The target was an anti-sigma factor from Actinomycetota.

Target sequence: MSDRISLTIPARAQYTGVATLVLGGIGSRLDLPYERMDDLQLAVLSVLESGAEQEITVEVEAVAGQLRVSLGPLAEGSGSSQGLGRVLDPLVDSFESVQRGGREWLELELSC

Starting antibody Fv, numbered sequentially along each chain: VH: EVQLVQSGAEVKKPGASVKVSCKASGYIFIVYTIHWVRQAPGQGLEWIGGIFPFRRKTYYRRKFQGRVTMTADTSTSTVYMELSSLRSEDTAVYYCARNIPGYPGGGDALHYWGQGTLVTVSS VL: DVQVTQSPSSLSASVGDRVTITCRSSQSLQDIYGISLLSWYLHKPGKAPQLLIYDASNRFSGVPDRFSGSGSGTDFTLTISSLQPEDFATYYCLQGYTIPATFGQGTKVEIK

Folding the sequences together gives this model.
């Protein structure tokens, strides 16, 4: 049985404080260690800065000792950008750009 | 549009301190490193240090260690560089600059630059 | 600290000339993705430095095609294929691979 939490926010700088607060709430609900919480928050904010257009949806699901995080929709090609990959590599176990409803999404895997 | 706007010119005496501000706008402030670079008259560009606001991590060139302090105020999206125990050789134009997208904490390419702040140290 | 040495320290050229500036690093600047973290800047008196080239060979947005960067590892070159009146300036390379970041000594390009 997996807990799945979803958040949709505007992709604008003025919502970063709200985004941080809400992501903190998601992490508390999933009982994340503080280090993983920081990693999640930085990953999400970096994706939002790099590829989000008007809104971004963050879906967080805990499955078998892993967190699966889906982020989108993204501007075409932004989920595979070199700069974003450099940010994500130390934060997550793996990441992959996928198509969902004709739009690019980024899927992250984090160990807990 | 990304902008970095610095505080105005300063004139200081040897032994004093100076605090230069760099107000950022047009991006998510806490996920980028702000670097500080200076140029003394007749000299090349010199990297001083940087700050990554999200982790509150600072990086200083060794020759400035102990004299420089960089801080960030996330509520105003402003970075500060304070240089103490000023000497005449600290006379320079001081720039803040932001790294390229998606490179937290690194000393990488500097995409956007502030307009510069002249600091003059004279007796 | 990584040393970065530019050559020449200055040069004089005519409008239309091809100009080549080299930058040598005391160690490899190549990251785990095979990307060399070296950038090139143009600096004119009274103005902020301007990014020309990042990741050794990528032109920054809005930089004219006459500017190109090449090289990898430890040896890098900036080329201006046809020098224009506005290109008189001092040029710097910057290694951004290690901390502290280090600039080359600069190359002053003078237009005859």
């Amino acid at each position: 049985m997996s807990d799945r939490i979803s958040l949709t926010i505007p992709a604008r700088a003025q919502y970063t404080g709200v985004a941080t607060l809400v992501l903190g709430g998601i992490g508390s609900r999933l009982d994340l260690p503080y280090e993983r919480m920081d990693d999640l928050q930085l990953a999400v904010l970096s994706v939002l800065e790099s590829g989000a257009e008007q809104e971004i949806t963050v879906e967080v699901e805990a499955v078998a000792g892993q967190l699966r995080v889906s982020l989108g929709p993204l501007a075409e090609g932004s989920g595979s950008s070199q700069g974003l990959g450099r940010v994500l590599d130390p934060l997550v176990d793996s990441f992959e750009s996928v198509q969902r409803g004709g739009r690019e999404w980024l899927e992250l895997e984090l160990s807990c | 549009e990304v902008q970095l706007v610095q505080s105005g010119a300063e004139v200081k005496k040897p032994g004093a301190s100076v605090k230069v501000s760099c107000k950022a706008s047009g991006y998510i402030f806490i996920v980028y490193t702000i670097h500080w670079v200076r140029q003394a008259p007749g000299q090349g560009l010199e990297w001083i240090g940087g700050i990554f606001p999200f982790r509150r991590k600072t990086y200083y060139r060794r020759k400035f260690q102990g004299r420089v302090t960089m801080t960030a105020d996330t509520s105003t999206s402003t970075v500060y560089m304070e240089l103490s125990s000023l000497r005449s050789e600290d006379t320079a134009v001081y720039y803040c600059a932001r790294n390229i997208p998606g490179y937290p904490g690194g000393g990488d390419a500097l995409h956007y630059w502030g307009q510069g702040t002249l600091v003059t140290v004279s007796s | 600290d990584v040393q970065v040495t530019q050559s020449p320290s200055s040069l004089s050229a005519s409008v239309g000339d091809r100009v080549t500036i080299t930058c040598r690093s005391s160690q490899s600047l190549q990251d785990i993705y095979g990307i060399s973290l070296l950038s090139w800047y143009l600096h004119k008196p009274g103005k902020a430095p301007q990014l020309l080239i990042y990741d050794a060979s990528n032109r920054f947005s809005g930089v004219p095609d006459r500017f190109s960067g090449s090289g990898s590892g430890t040896d890098f070159t900036l080329t201006i294929s046809s020098l224009q009146p506005e290109d008189f300036a001092t040029y710097y390379c910057l290694q951004g691979y290690t901390i502290p970041a280090t600039f080359g000594q600069g190359t002053k390009v003078e237009i005859k």

All structures and outcomes described here were predicted by computation, and none was measured.

The first step was heavy-chain P101L, in CDR-H3. Computed against the starting design, it was positive for binding. Pro101 had made no lasting contact with the target, whereas leucine lay against the target's Gly83 and Val87. A helical glycine leaves room beside its larger neighbours, and the longer nonpolar side chain probably made use of that space. This variant became the working design.

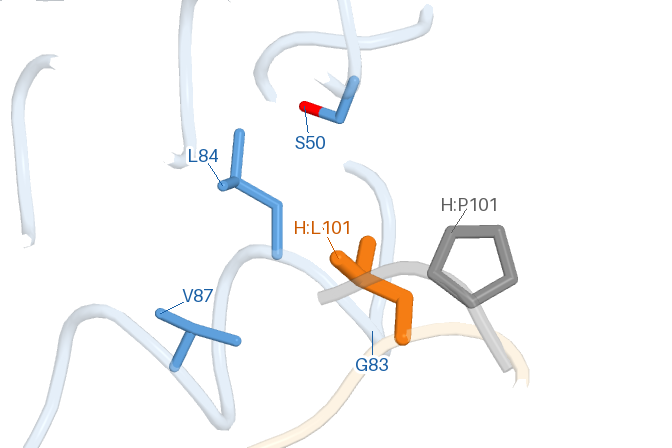
Heavy-chain P101L, with the old side chain in gray, the new one in orange, and target residues Ser50, Gly83, Leu84 and Val87 in blue. In every panel, a dashed line is a polar contact in that particular model; only those that persist from model to model count as bonds in the text.

Introducing heavy-chain I28N and light-chain D55W lowered the binder's predicted affinity. In CDR-H1, Ile28 had rested on the target's Ala13, Thr16, Leu48 and Glu49; the polar asparagine kept only the backbone hydrogen bond to Glu49. In CDR-L2, tryptophan reached target Gly83 but gave up the salt bridge between Asp55 and target Arg86. Heavy-chain Ile30 also left target Leu45, and heavy-chain Tyr32 lost its hydrogen bond to Glu49. Either change could have been responsible, and neither was kept.

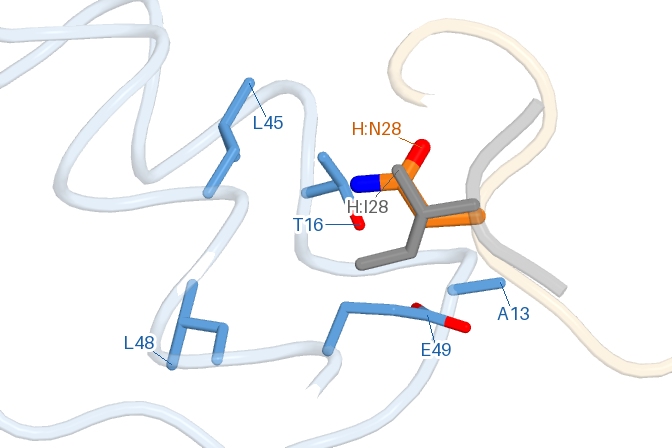
Heavy-chain I28N with target residues Ala13, Thr16, Leu45, Leu48 and Glu49.

Modelled affinity after heavy-chain I28V and F52H, together with light-chain D55M, stood below that of the working design. The shorter valine still met the target's Thr16 and Glu49 but no longer reached Ala13 or Leu48. In CDR-H2, histidine sat on target Leu42 as phenylalanine had. Methionine, being uncharged, could not replace the salt bridge to target Arg86 and found no steady partner. Reduced packing and the missing charge pair were both plausible causes, and the working design stayed as it was.

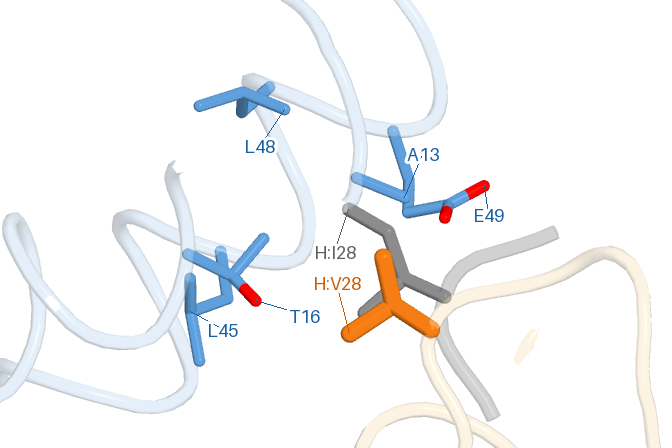
Heavy-chain I28V with target residues Ala13, Thr16, Leu45, Leu48 and Glu49.

Under heavy-chain Y32D, predicted affinity moved sharply downward. Tyr32, in CDR-H1, had both leaned on target Glu49 and formed a hydrogen bond with it. The variant could not be placed reliably on the target, so its contacts were unknown. Aspartate presumably removed the ring's packing while bringing a negative charge toward the glutamate. Tyrosine was retained.

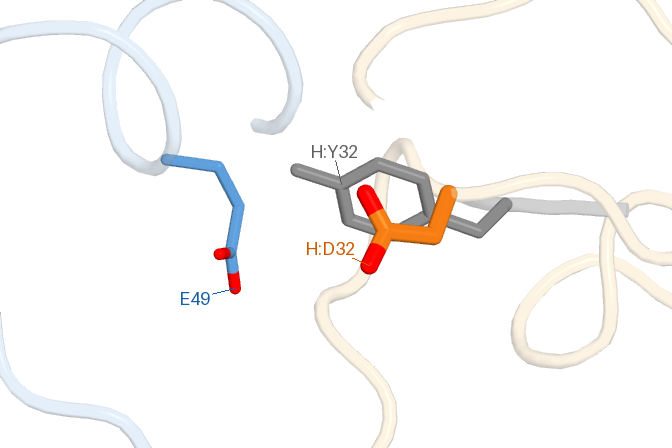
Heavy-chain Y32D with target residue Glu49.

Under heavy-chain V31H and F52M with light-chain D31E, the interface was expected to become much weaker. Heavy-chain Val31 had fitted against the target's Leu42, Leu45 and Glu49, and Phe52 against Leu42, while light-chain Asp31 in CDR-L1 had only grazed target Arg86. No dependable arrangement of the new complex emerged. A larger, more polar histidine may have suited the leucine surface poorly, but its effect could not be separated from the others. All three changes were dropped.

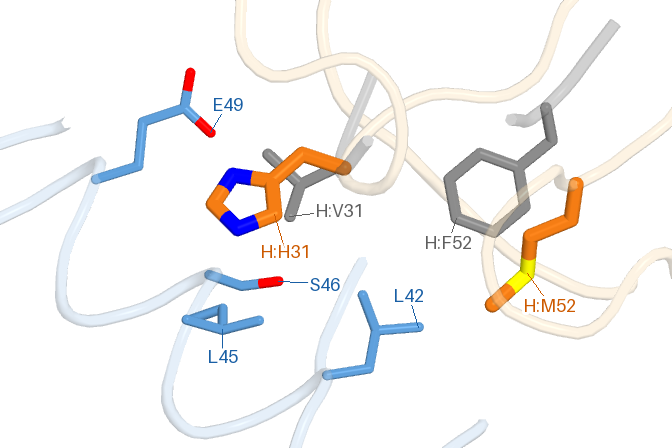
Heavy-chain V31H and F52M with target residues Leu42, Leu45, Ser46 and Glu49.

The next step paired heavy-chain I28S and G107L. Computed against the working design, it was strongly negative for binding. Gly107, in CDR-H3, had had no steady target partner, and the variant's position on the target was uncertain. A small polar serine was unlikely to reproduce the packing of Ile28 around the target's Thr16 and Leu48, although leucine might also have disturbed CDR-H3. The pair was set aside.

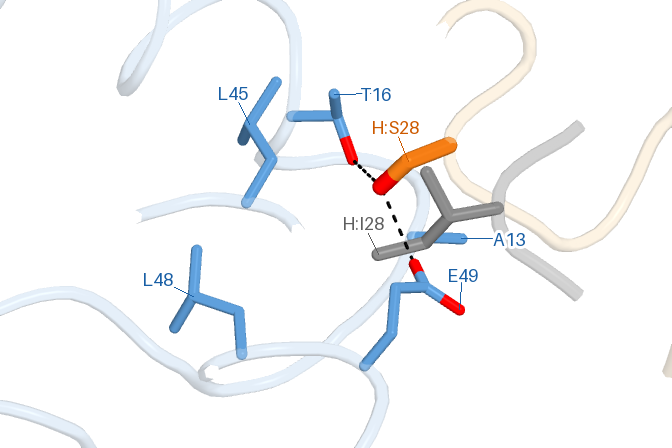
Heavy-chain I28S with target residues Ala13, Thr16, Leu45, Leu48 and Glu49.

Introducing light-chain Y33K into CDR-L1 lowered the computed affinity. Tyrosine had lain against target Arg86 and hydrogen-bonded to target Asp89. Lysine formed a salt bridge with Asp89 instead, and heavy-chain Leu101 gained contact with Arg86. The new charge pair apparently did not repay the loss of the ring, which can lie along an arginine without the repulsion a lysine would feel. Tyr33 stayed.

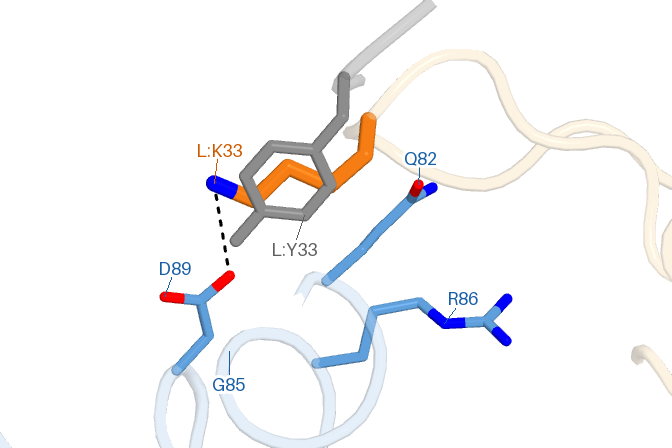
Light-chain Y33K with target residues Gln82, Gly85, Arg86 and Asp89.

Predicted affinity after heavy-chain G107D stood below that of the working design. Neither glycine nor aspartate made steady contact with the target, so the contacts did not explain the result. An effect of the charge on CDR-H3 was possible, but only conjecture. The change was not carried forward.

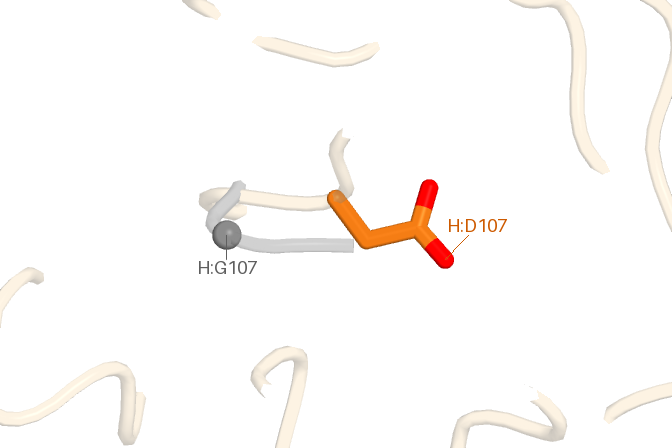
Heavy-chain G107D, with the old binder laid onto the new pose and no target residue close enough to be drawn.

Under heavy-chain V31I, Y103R and G106I, modelled affinity moved upward. Ile31 kept valine's contacts with the target's Leu45 and Glu49, though not with Leu42. In CDR-H3, Tyr103 had only brushed the target's Leu42, Arg86 and Val87, and its replacement put a positive charge near Arg86, ordinarily an unfavorable arrangement. Position 106 had no steady contact before or after.

Elsewhere, heavy-chain Arg55 switched its salt bridge from target Asp39 to Asp38, and both heavy-chain Leu101 and light-chain Ile35 settled against target Arg86. The gain may have come from these adjustments, but this step could not assign it to any single change. All three entered the working design.

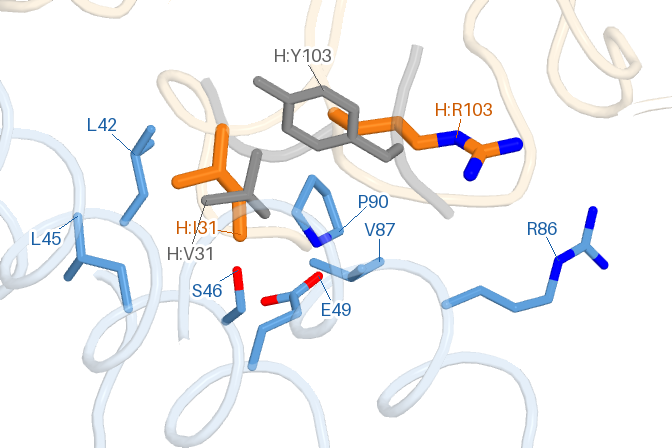
Heavy-chain V31I and Y103R with target residues Leu42, Leu45, Ser46, Glu49, Arg86, Val87 and Pro90.

Under heavy-chain G102T, the interface was predicted to become weaker. This CDR-H3 glycine had made only glancing contact with the target's Ser46 and Val87. Threonine added a hydrogen bond to Ser46, but the adjacent heavy-chain Leu101 came away from target Arg86. Glycine permits backbone shapes that a branched residue resists, so the new bond may have come at the expense of the loop's fit. Gly102 was kept.

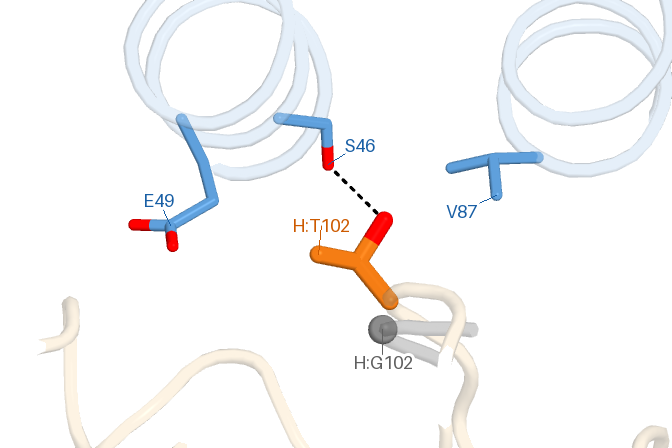
Heavy-chain G102T with target residues Ser46, Glu49 and Val87.

Heavy-chain I30L and G107I, computed together against the working design, were positive for binding. In CDR-H1, Ile30 had rested on target Leu45, which leucine merely skimmed, and Ile107 had no more of a steady partner than glycine had. The neighbouring heavy-chain Asp108, however, gained a salt bridge to target Arg86. Isoleucine may have favored a loop shape that presented this aspartate, although neither change was tested alone. Both were carried forward.

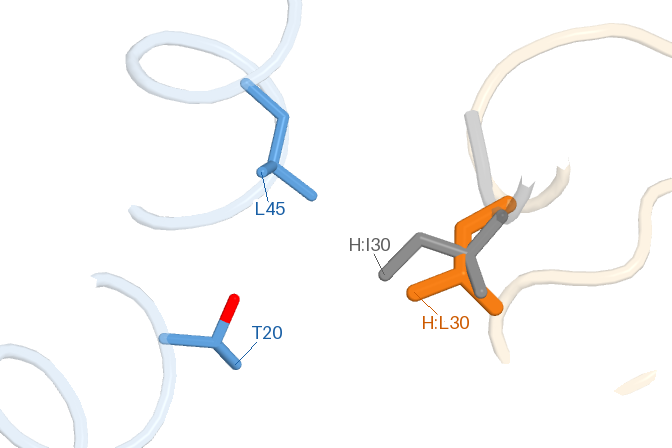
Heavy-chain I30L with target residues Thr20 and Leu45.

Introducing heavy-chain I31W greatly lowered the expected affinity. Ile31 had nestled against the target's Leu45, Ser46 and Glu49, and with tryptophan there was no trustworthy model of the complex. The bulky ring was probably too large for a site on the helix that had accommodated valine and isoleucine. The working design kept Ile31.

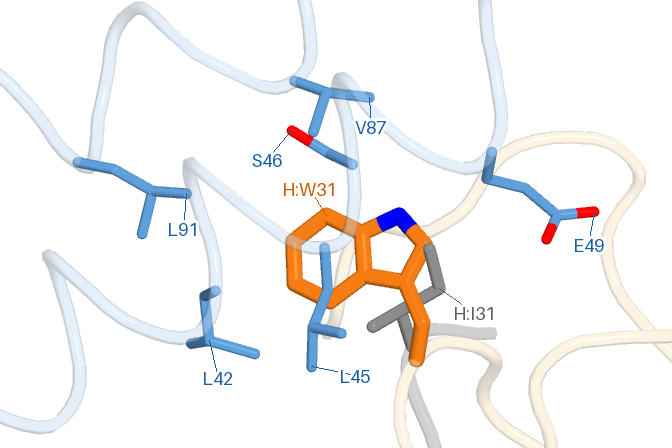
Heavy-chain I31W with target residues Leu42, Leu45, Ser46, Glu49, Val87 and Leu91.

Computed affinity after heavy-chain F54N and R55I, both in CDR-H2, stood far below that of the working design. Phe54 had covered the target's Asp38, Gln41 and Leu42, whereas asparagine reached only Leu42. Isoleucine replaced the salt bridge from Arg55 to Asp38 with a faint touch. Heavy-chain Ile31 gained contact with target Leu42, while heavy-chain Leu101 lost target Arg86. The loss of a broad aromatic face, a complementary charge or both probably accounted for the decline, and neither change was kept.

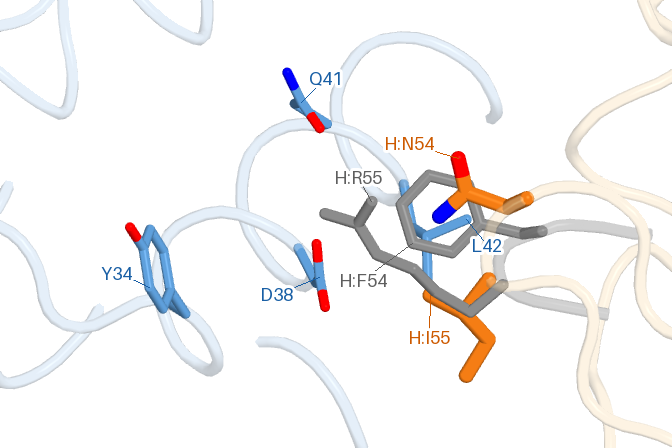
Heavy-chain F54N and R55I with target residues Tyr34, Asp38, Gln41 and Leu42.

Under heavy-chain R103Y, which restored the starting residue, predicted affinity moved steeply downward. Tyrosine removed the like charge beside target Arg86 and lay against the target's Leu42 and Leu91, both seemingly helpful effects. Yet heavy-chain Leu101 lost its contact with Arg86, and light-chain Tyr33 no longer rested on target Asp89. Tyrosine may have drawn the loop toward the leucines at a cost to the surrounding fit. This step isolated a preference for arginine in this background, though arginine's own contacts did not explain it. Arg103 remained.

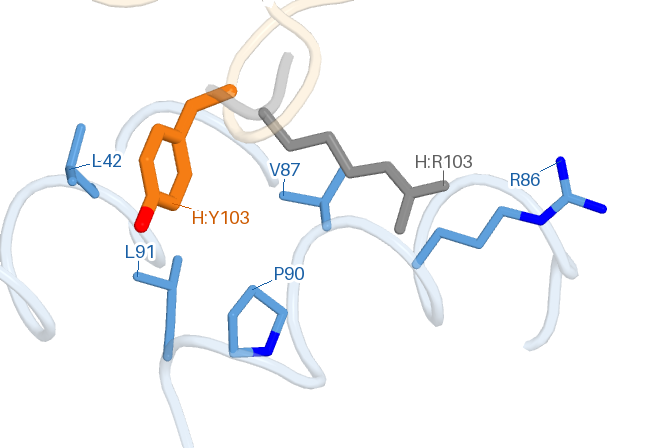
Heavy-chain R103Y with target residues Leu42, Arg86, Val87, Pro90 and Leu91.

The best design of the series carried heavy-chain I30L, V31I, P101L, Y103R, G106I and G107I, with the light chain unchanged. Its predicted binding ranked far above that of the start, and its interface was modelled with confidence.

Final sequence: VH: EVQLVQSGAEVKKPGASVKVSCKASGYIFLIYTIHWVRQAPGQGLEWIGGIFPFRRKTYYRRKFQGRVTMTADTSTSTVYMELSSLRSEDTAVYYCARNILGRPGIIDALHYWGQGTLVTVSS VL: DVQVTQSPSSLSASVGDRVTITCRSSQSLQDIYGISLLSWYLHKPGKAPQLLIYDASNRFSGVPDRFSGSGSGTDFTLTISSLQPEDFATYYCLQGYTIPATFGQGTKVEIK

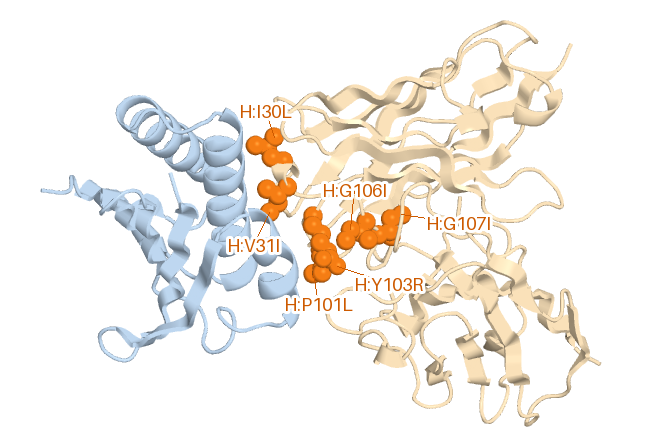
The whole final complex, with the target in pale blue, the binder in pale orange, and the side chains that differ from the start as orange spheres.

On the target's helical surface around Leu42, Leu45 and Glu49, the predictions favored closely fitted nonpolar and aromatic side chains from the heavy chain. Ile28 reached Thr16 and Leu48 while its backbone bonded to Glu49, a modest branched residue at position 31 lay on Leu45, and Tyr32 offered Glu49 both a ring and a hydrogen bond. Phe52 and Phe54 covered Leu42, with Arg55 supplying a positive charge for target Asp38. Several of these preferences rested on combined changes and were correspondingly less certain.

Around target Arg86, the predictions favored packing from heavy-chain Leu101 and light-chain Ile35, with negative charges from heavy-chain Asp108 and light-chain Asp55, and light-chain Tyr33 beside target Asp89. They also preferred glycine at heavy-chain position 102 and arginine at 103. They disfavored aspartate at heavy-chain positions 32 and 107, a bulky ring at heavy-chain 31, and the variants that replaced heavy-chain Ile28 with something smaller or polar. An added hydrogen bond, salt bridge or nonpolar contact was not enough on its own, and had to be weighed against the contacts it displaced.